# Designing a minibinder for a Brassica oleracea PRORP domain-containing protein

The target is the pentacotripeptide-repeat region of a PRORP domain-containing protein from Brassica oleracea.

Target sequence: MESKVKLNVVHYSMFVDSLCKEGSLEDALNLFNEMETKGIKVDVITYNTLIGSFCKAGRWDDGAQLLRDMITRGITPDVFTFDALDRLFGERGIAPDDCTYNTIIRAHLGGGGVATSAEIIEEMKRCGFSANASTMKMVIDMLSDGRLSKSFLDMLS

Starting binder: SSFASIYERALRILRRFVARGKIRRSELYDVMDSVYRRYVRGRDPDDPDVRALRRIYERLRRERR

Co-folded model of the target and the binder:
Amino acid sequence: MESKVKLNVVHYSMFVDSLCKEGSLEDALNLFNEMETKGIKVDVITYNTLIGSFCKAGRWDDGAQLLRDMITRGITPDVFTFDALDRLFGERGIAPDDCTYNTIIRAHLGGGGVATSAEIIEEMKRCGFSANASTMKMVIDMLSDGRLSKSFLDMLS
Amino acid sequence: SSFASIYERALRILRRFVARGKIRRSELYDVMDSVYRRYVRGRDPDDPDVRALRRIYERLRRERR
């Protein structure tokens, strides 16, 4: 009952979720930034909650930035992250930027989601972006390993 | 059908990306060098695919200065 309770990632995730459900997105972001300042490792659940909530509120650029941050920190998108991606790409017509598309494509390819990566590549191209050097290297290496069909290279052209 | 043909097709795509300003020329060379070295590691140097790939790579290397 004393105020010396140590907050861990589970406590912060619960608070972030509660704030997001109330629509208090700025407070949720402040708490998320506090987690970083305190050195508390943010997990995939917290990222999914924030991304989904910003997308529901029509703040797609903020959602896309959170997705890029998630992947940059080495946190792999999961099935719930893909629900938020669908909202980013489909409902509001707001495309992620070049770096975000390439990061998502590589994450899917690394996780074995070849069909999903192909769909995202087509969306990237429709928005006027192209595979960057890192994505091309990964695709060519996977072709050499037999993990992708040869047609995948043509998709990137 | 060989990996050499895939490698050469990838090179053509990357050259178009350089021409369109999507990637730097140095990035093209780094990708192609990295792919080559990874592919040939542990492979028989007399393998026809390795030989074909080496010919493309050596031409590319001379181009780089």

Every structure and binding effect described here is predicted by computation, not measured.

## Step 1: F3M/S34E

What does F3M in the binder's N-terminal loop do together with S34E in helix 2?

The variant is a far poorer predicted binder, so the starting design remains the baseline. F3 lies against target I140 and S144, and S34 hydrogen-bonds to target K137. Glutamate might seem a good partner for that lysine, but the variant cannot be placed reliably, and neither substitution can be singled out.

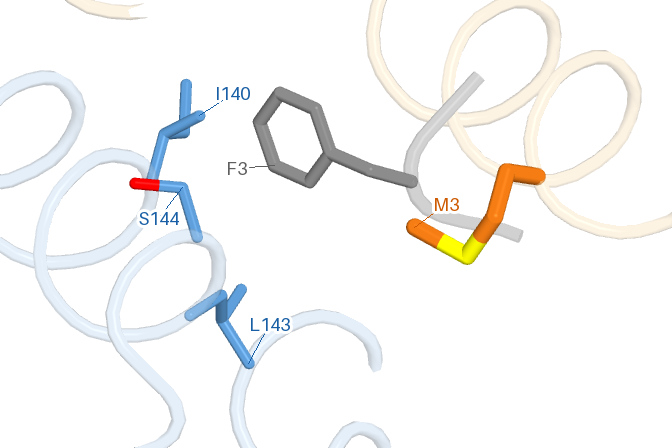
F3M laid onto the earlier pose near target I140, L143 and S144, with the old side chain gray, the new one orange and target residues blue. Only one of the repeated predictions is pictured each time, with dashes for its possible hydrogen bonds; a bond that most other predictions lack is treated as absent in the text.

## Step 2: F3N/F17H

How does the binder fare with F3N alongside F17H in helix 1?

It is a better predicted binder and becomes the baseline. N3 keeps contact with target S144 but leaves I140. Where F17 touches target S130, A131 and M136, H17 meets S157 and hydrogen-bonds to the L156 backbone. A polar ring may suit this edge of the site, though the credit belongs to the pair, and some contacts of binder R9, I13 and R38 lapse.

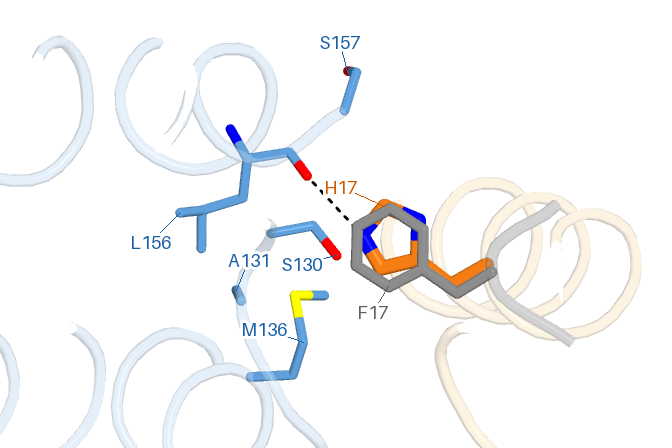
F17H with target S130, A131, M136, L156 and S157.

## Step 3: N3Y/Y7F

What follows from N3Y combined with Y7F in helix 1?

Predicted binding is about the same, and the baseline stays. Y3 regains contact with target I140, while neither Y7 nor F7 touches the target steadily. Restoring an aromatic ring at position 3 brings no evident benefit in this pairing.

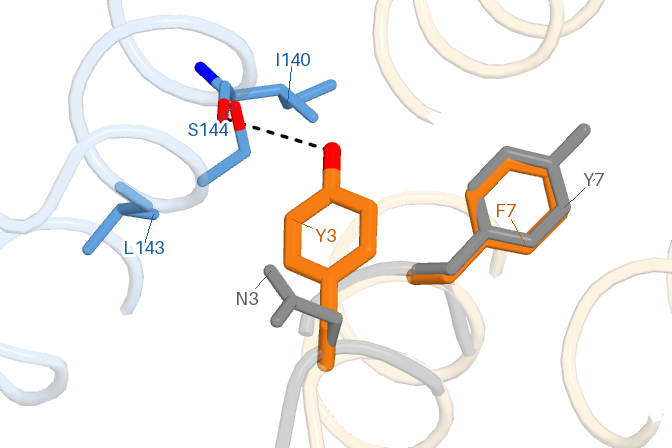
N3Y and Y7F with target I140, L143 and S144.

## Step 4: I6L/K22E

How do I6L in helix 1 and K22E in the connecting loop affect the design?

They give a much poorer predicted binder and are dropped. L6 keeps target L143 but trades K150 for S144. K22 only grazes target G128 and S130, whereas E22 rests on S130. Binder A10, I13 and H17 each lose a contact, suggesting that helix 1 sits less snugly.

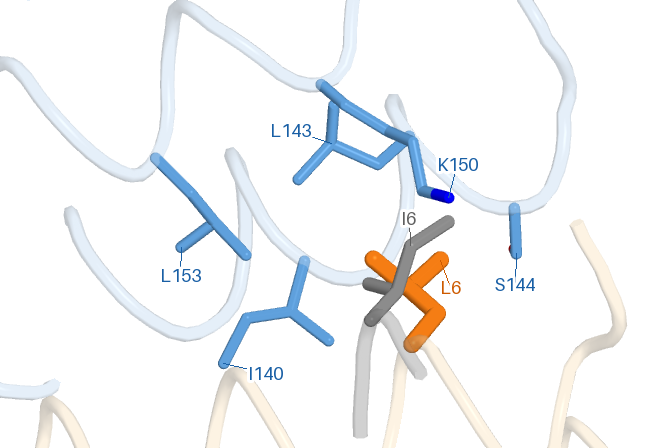
I6L with target I140, L143, S144, K150 and L153.

## Step 5: R16S/R38K

What happens with R16S in helix 1 and R38K in helix 2?

The result is a better predicted binder, and both substitutions join the baseline. R16 only brushes target S157, and S16 makes no steady contact. R38 forms salt bridges with target D141 and D145 but lies near the like-charged R147. K38 keeps the D141 bridge without that close approach, which may ease repulsion. Binder Y7 now meets target I140 and hydrogen-bonds to S144, and the backbone of binder S2 bonds to target K150.

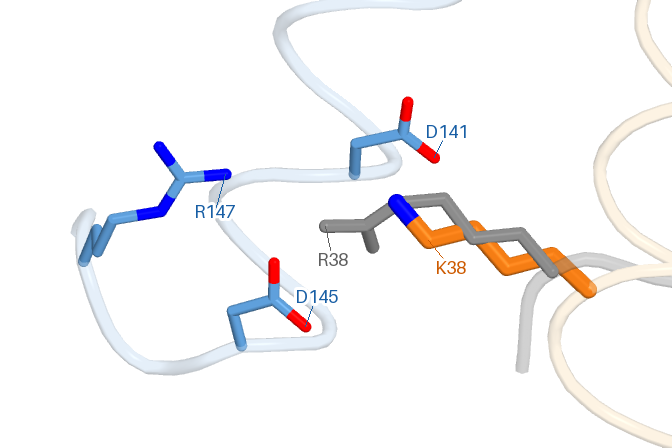
R38K with target D141, D145 and R147.

## Step 6: V31I/V35I

What is the effect of V31I and V35I, both in helix 2?

This is an equally good predicted binder, or nearly so, and the baseline keeps its valines. I31 touches target A133 and K137 as V31 does, and I35 adds target D141 to its I140 contact. There seems to be room for the extra carbons but little to gain.

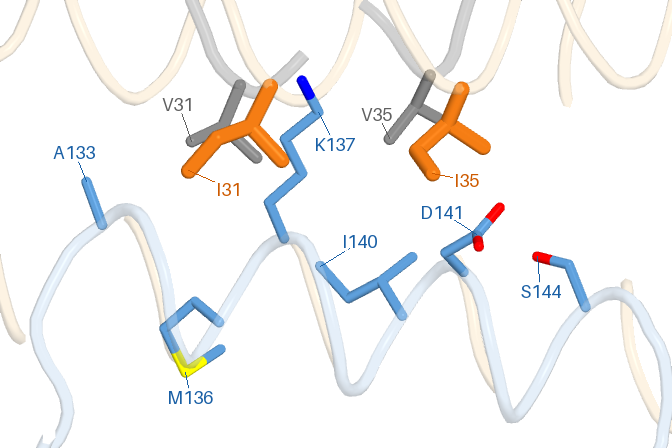
V31I and V35I with target A133, M136, K137, I140, D141 and S144.

## Step 7: L14M/E27D

How does the design respond to L14M in helix 1 with E27D in helix 2?

It becomes a far poorer predicted binder, so neither is kept. M14 still touches target M136, and D27 still touches A133, so the local contacts do not explain the drop. Farther away, binder S2 and Y7 lose their hold despite gains at K38 and Y39, hinting at a shifted fit.

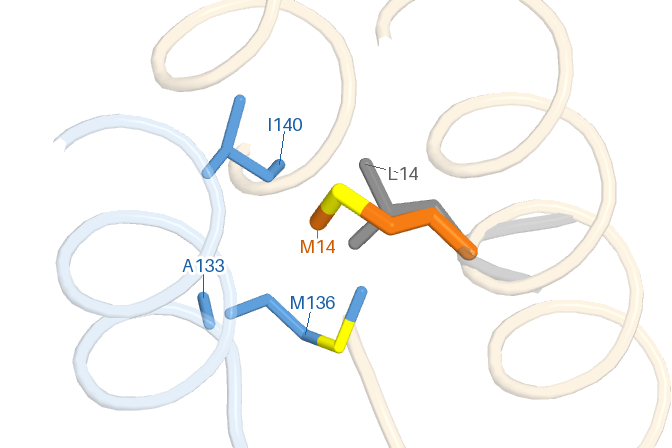
L14M with target A133, M136 and I140.

## Step 8: A10I/I13F

What comes of A10I and I13F, a turn apart on helix 1?

A much poorer predicted binder results, and the baseline stands. A10 fits against target I140 and L153, and I13 against M136, L153 and S157. The variant has no dependable pose, perhaps because the added bulk crowds this largely hydrophobic patch.

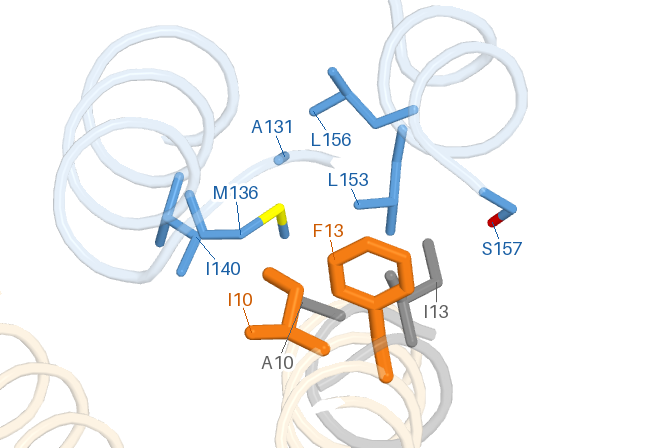
A10I and I13F with target A131, M136, I140, L153, L156 and S157.

## Step 9: R9H/V31W

Where does R9H in helix 1, paired with V31W, leave the design?

It is a far poorer predicted binder and is set aside. R9 forms a salt bridge with target D154 and hydrogen-bonds to the K150 backbone, roles that a shorter, mostly neutral histidine would struggle to fill. Tryptophan may also be too large beside target A133 and K137. With the variant's placement uncertain, either could be responsible.

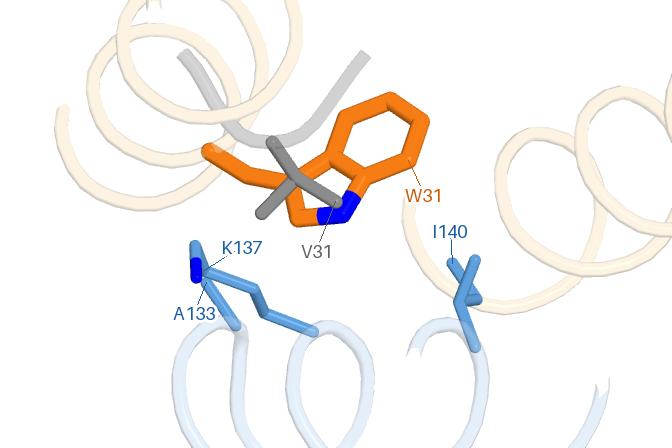
V31W with target A133, K137 and I140.

## Step 10: S2E/V31Q

What do S2E in the N-terminal loop and V31Q do together?

They make a much poorer predicted binder, leaving the baseline unchanged. No reliable pose emerges. S2 bonds to target K150 through its backbone, which glutamate could also do, so suspicion leans toward the polar Q31 replacing valine against target A133 and K137.

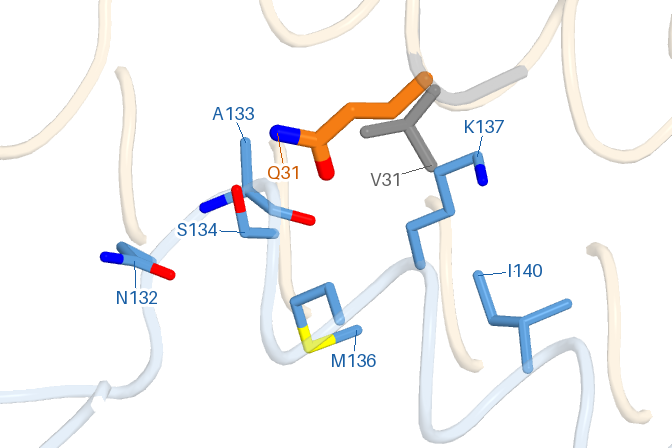
V31Q laid onto the earlier pose near target A133, M136, K137 and I140.

## Step 11: N3Y/A10L

How does N3Y fare when its partner is A10L?

The variant is a far poorer predicted binder and is discarded. N3 only skims target L143, S144 and K150, and N3Y is tolerated in step 3, albeit on an earlier baseline. Leucine crowding target I140 and L153 is thus the likelier reason that no trustworthy pose is found.

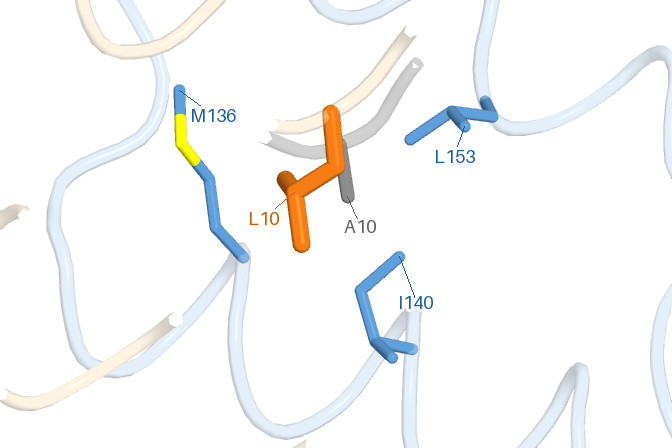
A10L with target M136, I140 and L153.

## Step 12: S2Y/Y39L

What happens when S2Y accompanies Y39L in helix 2?

The design is a much poorer predicted binder, and neither carries forward. Y39 hydrogen-bonds to target D141 and D145 and rests on S144, whereas L39, with no hydroxyl, only grazes S144. Y2 loses the backbone bond to target K150 and merely brushes L143, and binder Y7 disengages. These lost polar contacts plausibly outweigh a new bond from binder S5 to target K150.

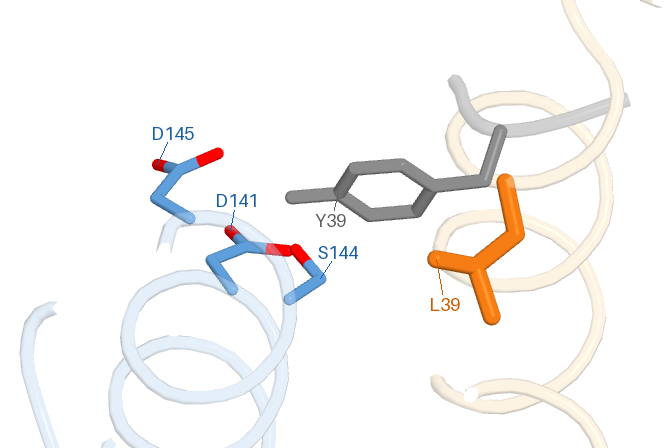
Y39L with target D141, S144 and D145.

## Step 13: I13A/E27M

What is the outcome of I13A with E27M?

This is a far poorer predicted binder, so the baseline holds. Alanine is probably too short to cover target M136, L153 and S157 as I13 does, and M27 removes a charge beside target A133. The pose is too uncertain to show which matters more.

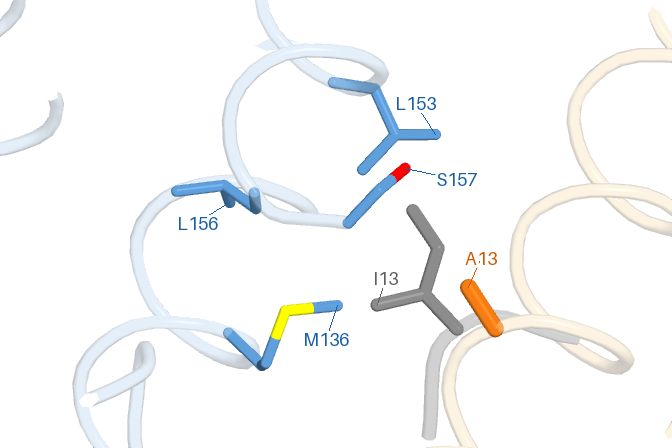
I13A laid onto the earlier pose near target M136, L153, L156 and S157.

## Step 14: Y7I/V35I

How do Y7I and V35I perform as a pair?

They yield a much poorer predicted binder and are not retained. I7 still touches target I140 but cannot hydrogen-bond to S144. I35 only skims target K137 and I140, where V35 sits firmly on I140. Since V35I is tolerated in step 6, losing the tyrosine is the likelier cause.

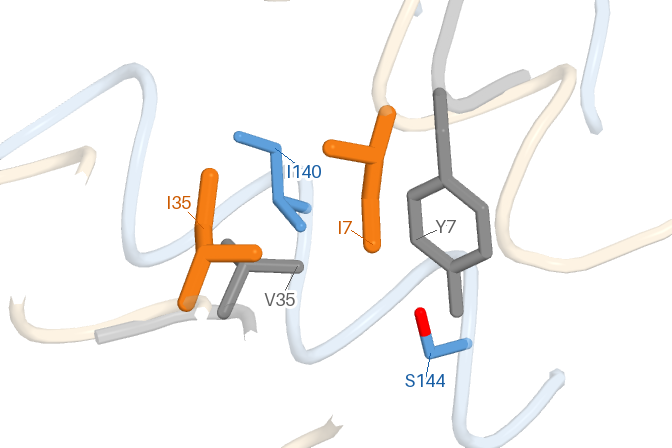
Y7I and V35I with target I140 and S144.

## Step 15: I13L/S34A

What do I13L and S34A do to the design?

The variant is a far poorer predicted binder, and the baseline is kept. L13 retains the isoleucine's contacts and adds target L156, A34 still touches target K137, and binder H17 exchanges target S130 for M136. These modest shifts do not account for the drop.

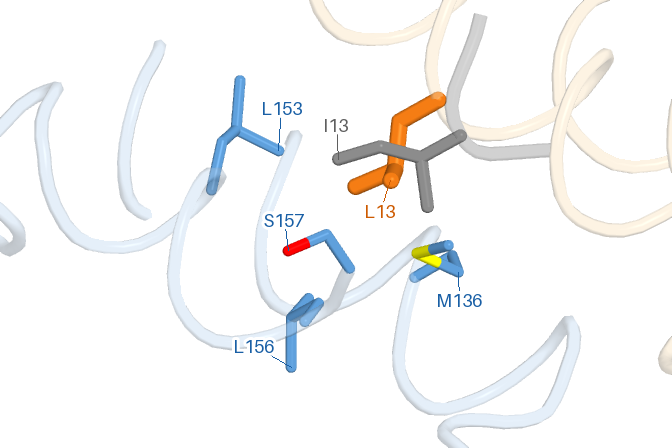
I13L with target M136, L153, L156 and S157.

## Step 16: A10I/I13M

What follows when A10I is paired with I13M?

The design is a much poorer predicted binder and is left behind. Methionine is more flexible than the phenylalanine of step 8, yet again no dependable pose appears. The shared I10 may not fit against target I140 and L153, although M13 could contribute.

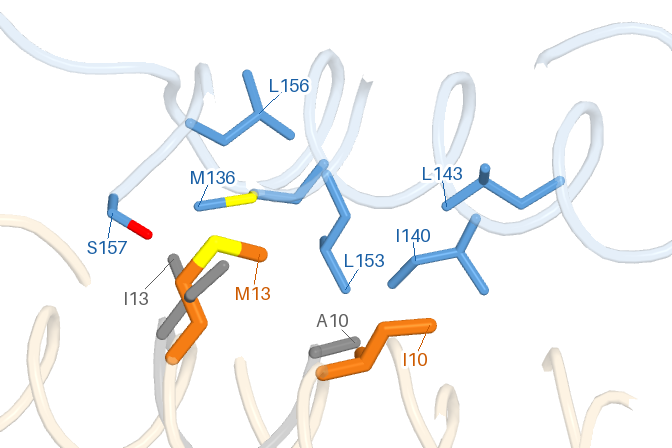
A10I and I13M with target M136, I140, L143, L153, L156 and S157.

## Step 17: H17L/K22R

How does the binder respond to H17L and K22R?

It is a far poorer predicted binder, so both are rejected. In the baseline, H17 hydrogen-bonds to the backbone of target L156, and K22 to that of G128. Arginine can still donate such a bond, while a leucine side chain cannot. That points tentatively to H17L, though the variant's pose is unreliable.

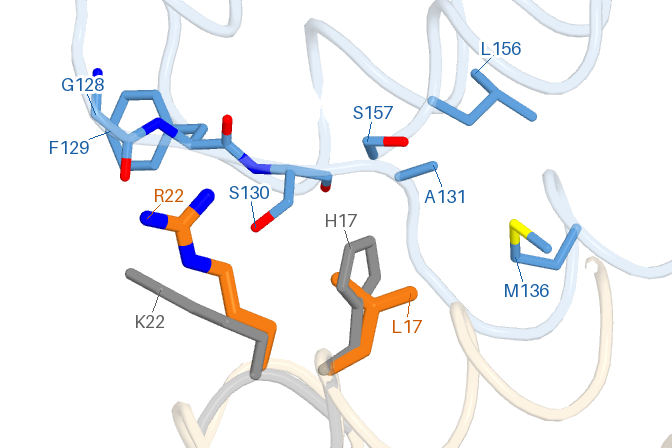
H17L and K22R laid onto the earlier pose near target G128, S130, L156 and S157.

## Step 18: I6L/Y7P

What results from the adjacent substitutions I6L and Y7P?

The variant is a much poorer predicted binder, and the baseline remains. It cannot be placed with any certainty. Proline removes the ring and hydroxyl that engage target I140 and S144, and may distort helix 1. I6L, beside target L143 and K150, also features in the decline at step 4.

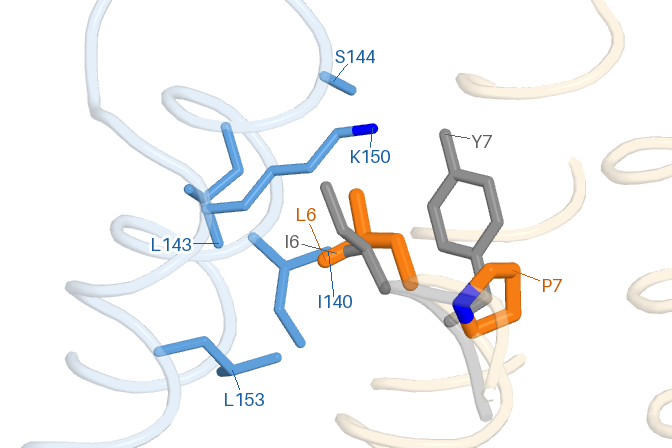
I6L and Y7P with target I140, L143, S144, K150 and L153.

## Step 19: A10D/I23K

What do A10D and the connecting-loop substitution I23K bring?

They produce a far poorer predicted binder and are not adopted. A10 faces target I140 and L153, and I23 lies against N132 and A133. Burying charges at these nonpolar binder positions is probably costly, and no credible pose is found.

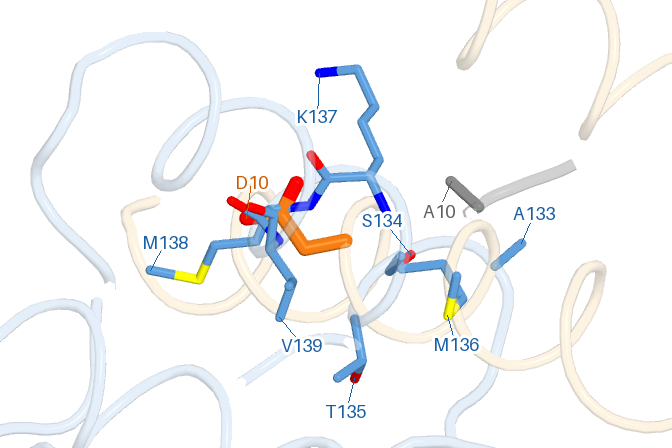
A10D laid onto the earlier pose, with target A133, M136, K137 and V139 among the residues drawn.

## What this target wants from a binder

The best design is the step 5 baseline, F3N/R16S/F17H/R38K, a far better predicted binder than the start, with a confidently modelled interface.

Final binder: SSNASIYERALRILRSHVARGKIRRSELYDVMDSVYRKYVRGRDPDDPDVRALRRIYERLRRERR

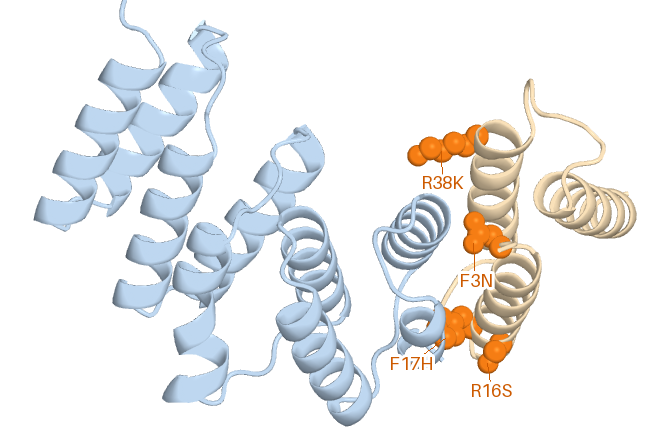
The final complex, with the target pale blue, the binder pale orange and side chains that differ from the start as orange spheres.

Because substitutions come in pairs, preferences at single positions are inferences. The predictions favor a closely fitted nonpolar center, with binder I6, A10, I13 and L14 covering target M136, I140, L143 and L153. Position 10 appears to need a small side chain, and every variant replacing I13 does much worse. On helix 2, valine or isoleucine suits positions 31 and 35, against target A133, K137 and I140, while loop residue I23 covers N132 and A133.

Around this center, the predictions favor hydrogen-bonding and charged side chains. Binder Y7 bonds to target S144, Y39 to D141 and D145, and H17 and K22 to the target backbone. Binder R9 pairs with target D154, and K38 with D141 while avoiding R147.

They disfavor bulk or charge at position 10, tryptophan or glutamine at 31, proline in helix 1, and nonpolar replacements for Y7, H17 or Y39 in the final design. Even conservative substitutions that preserve local contacts can accompany a large fall in predicted binding.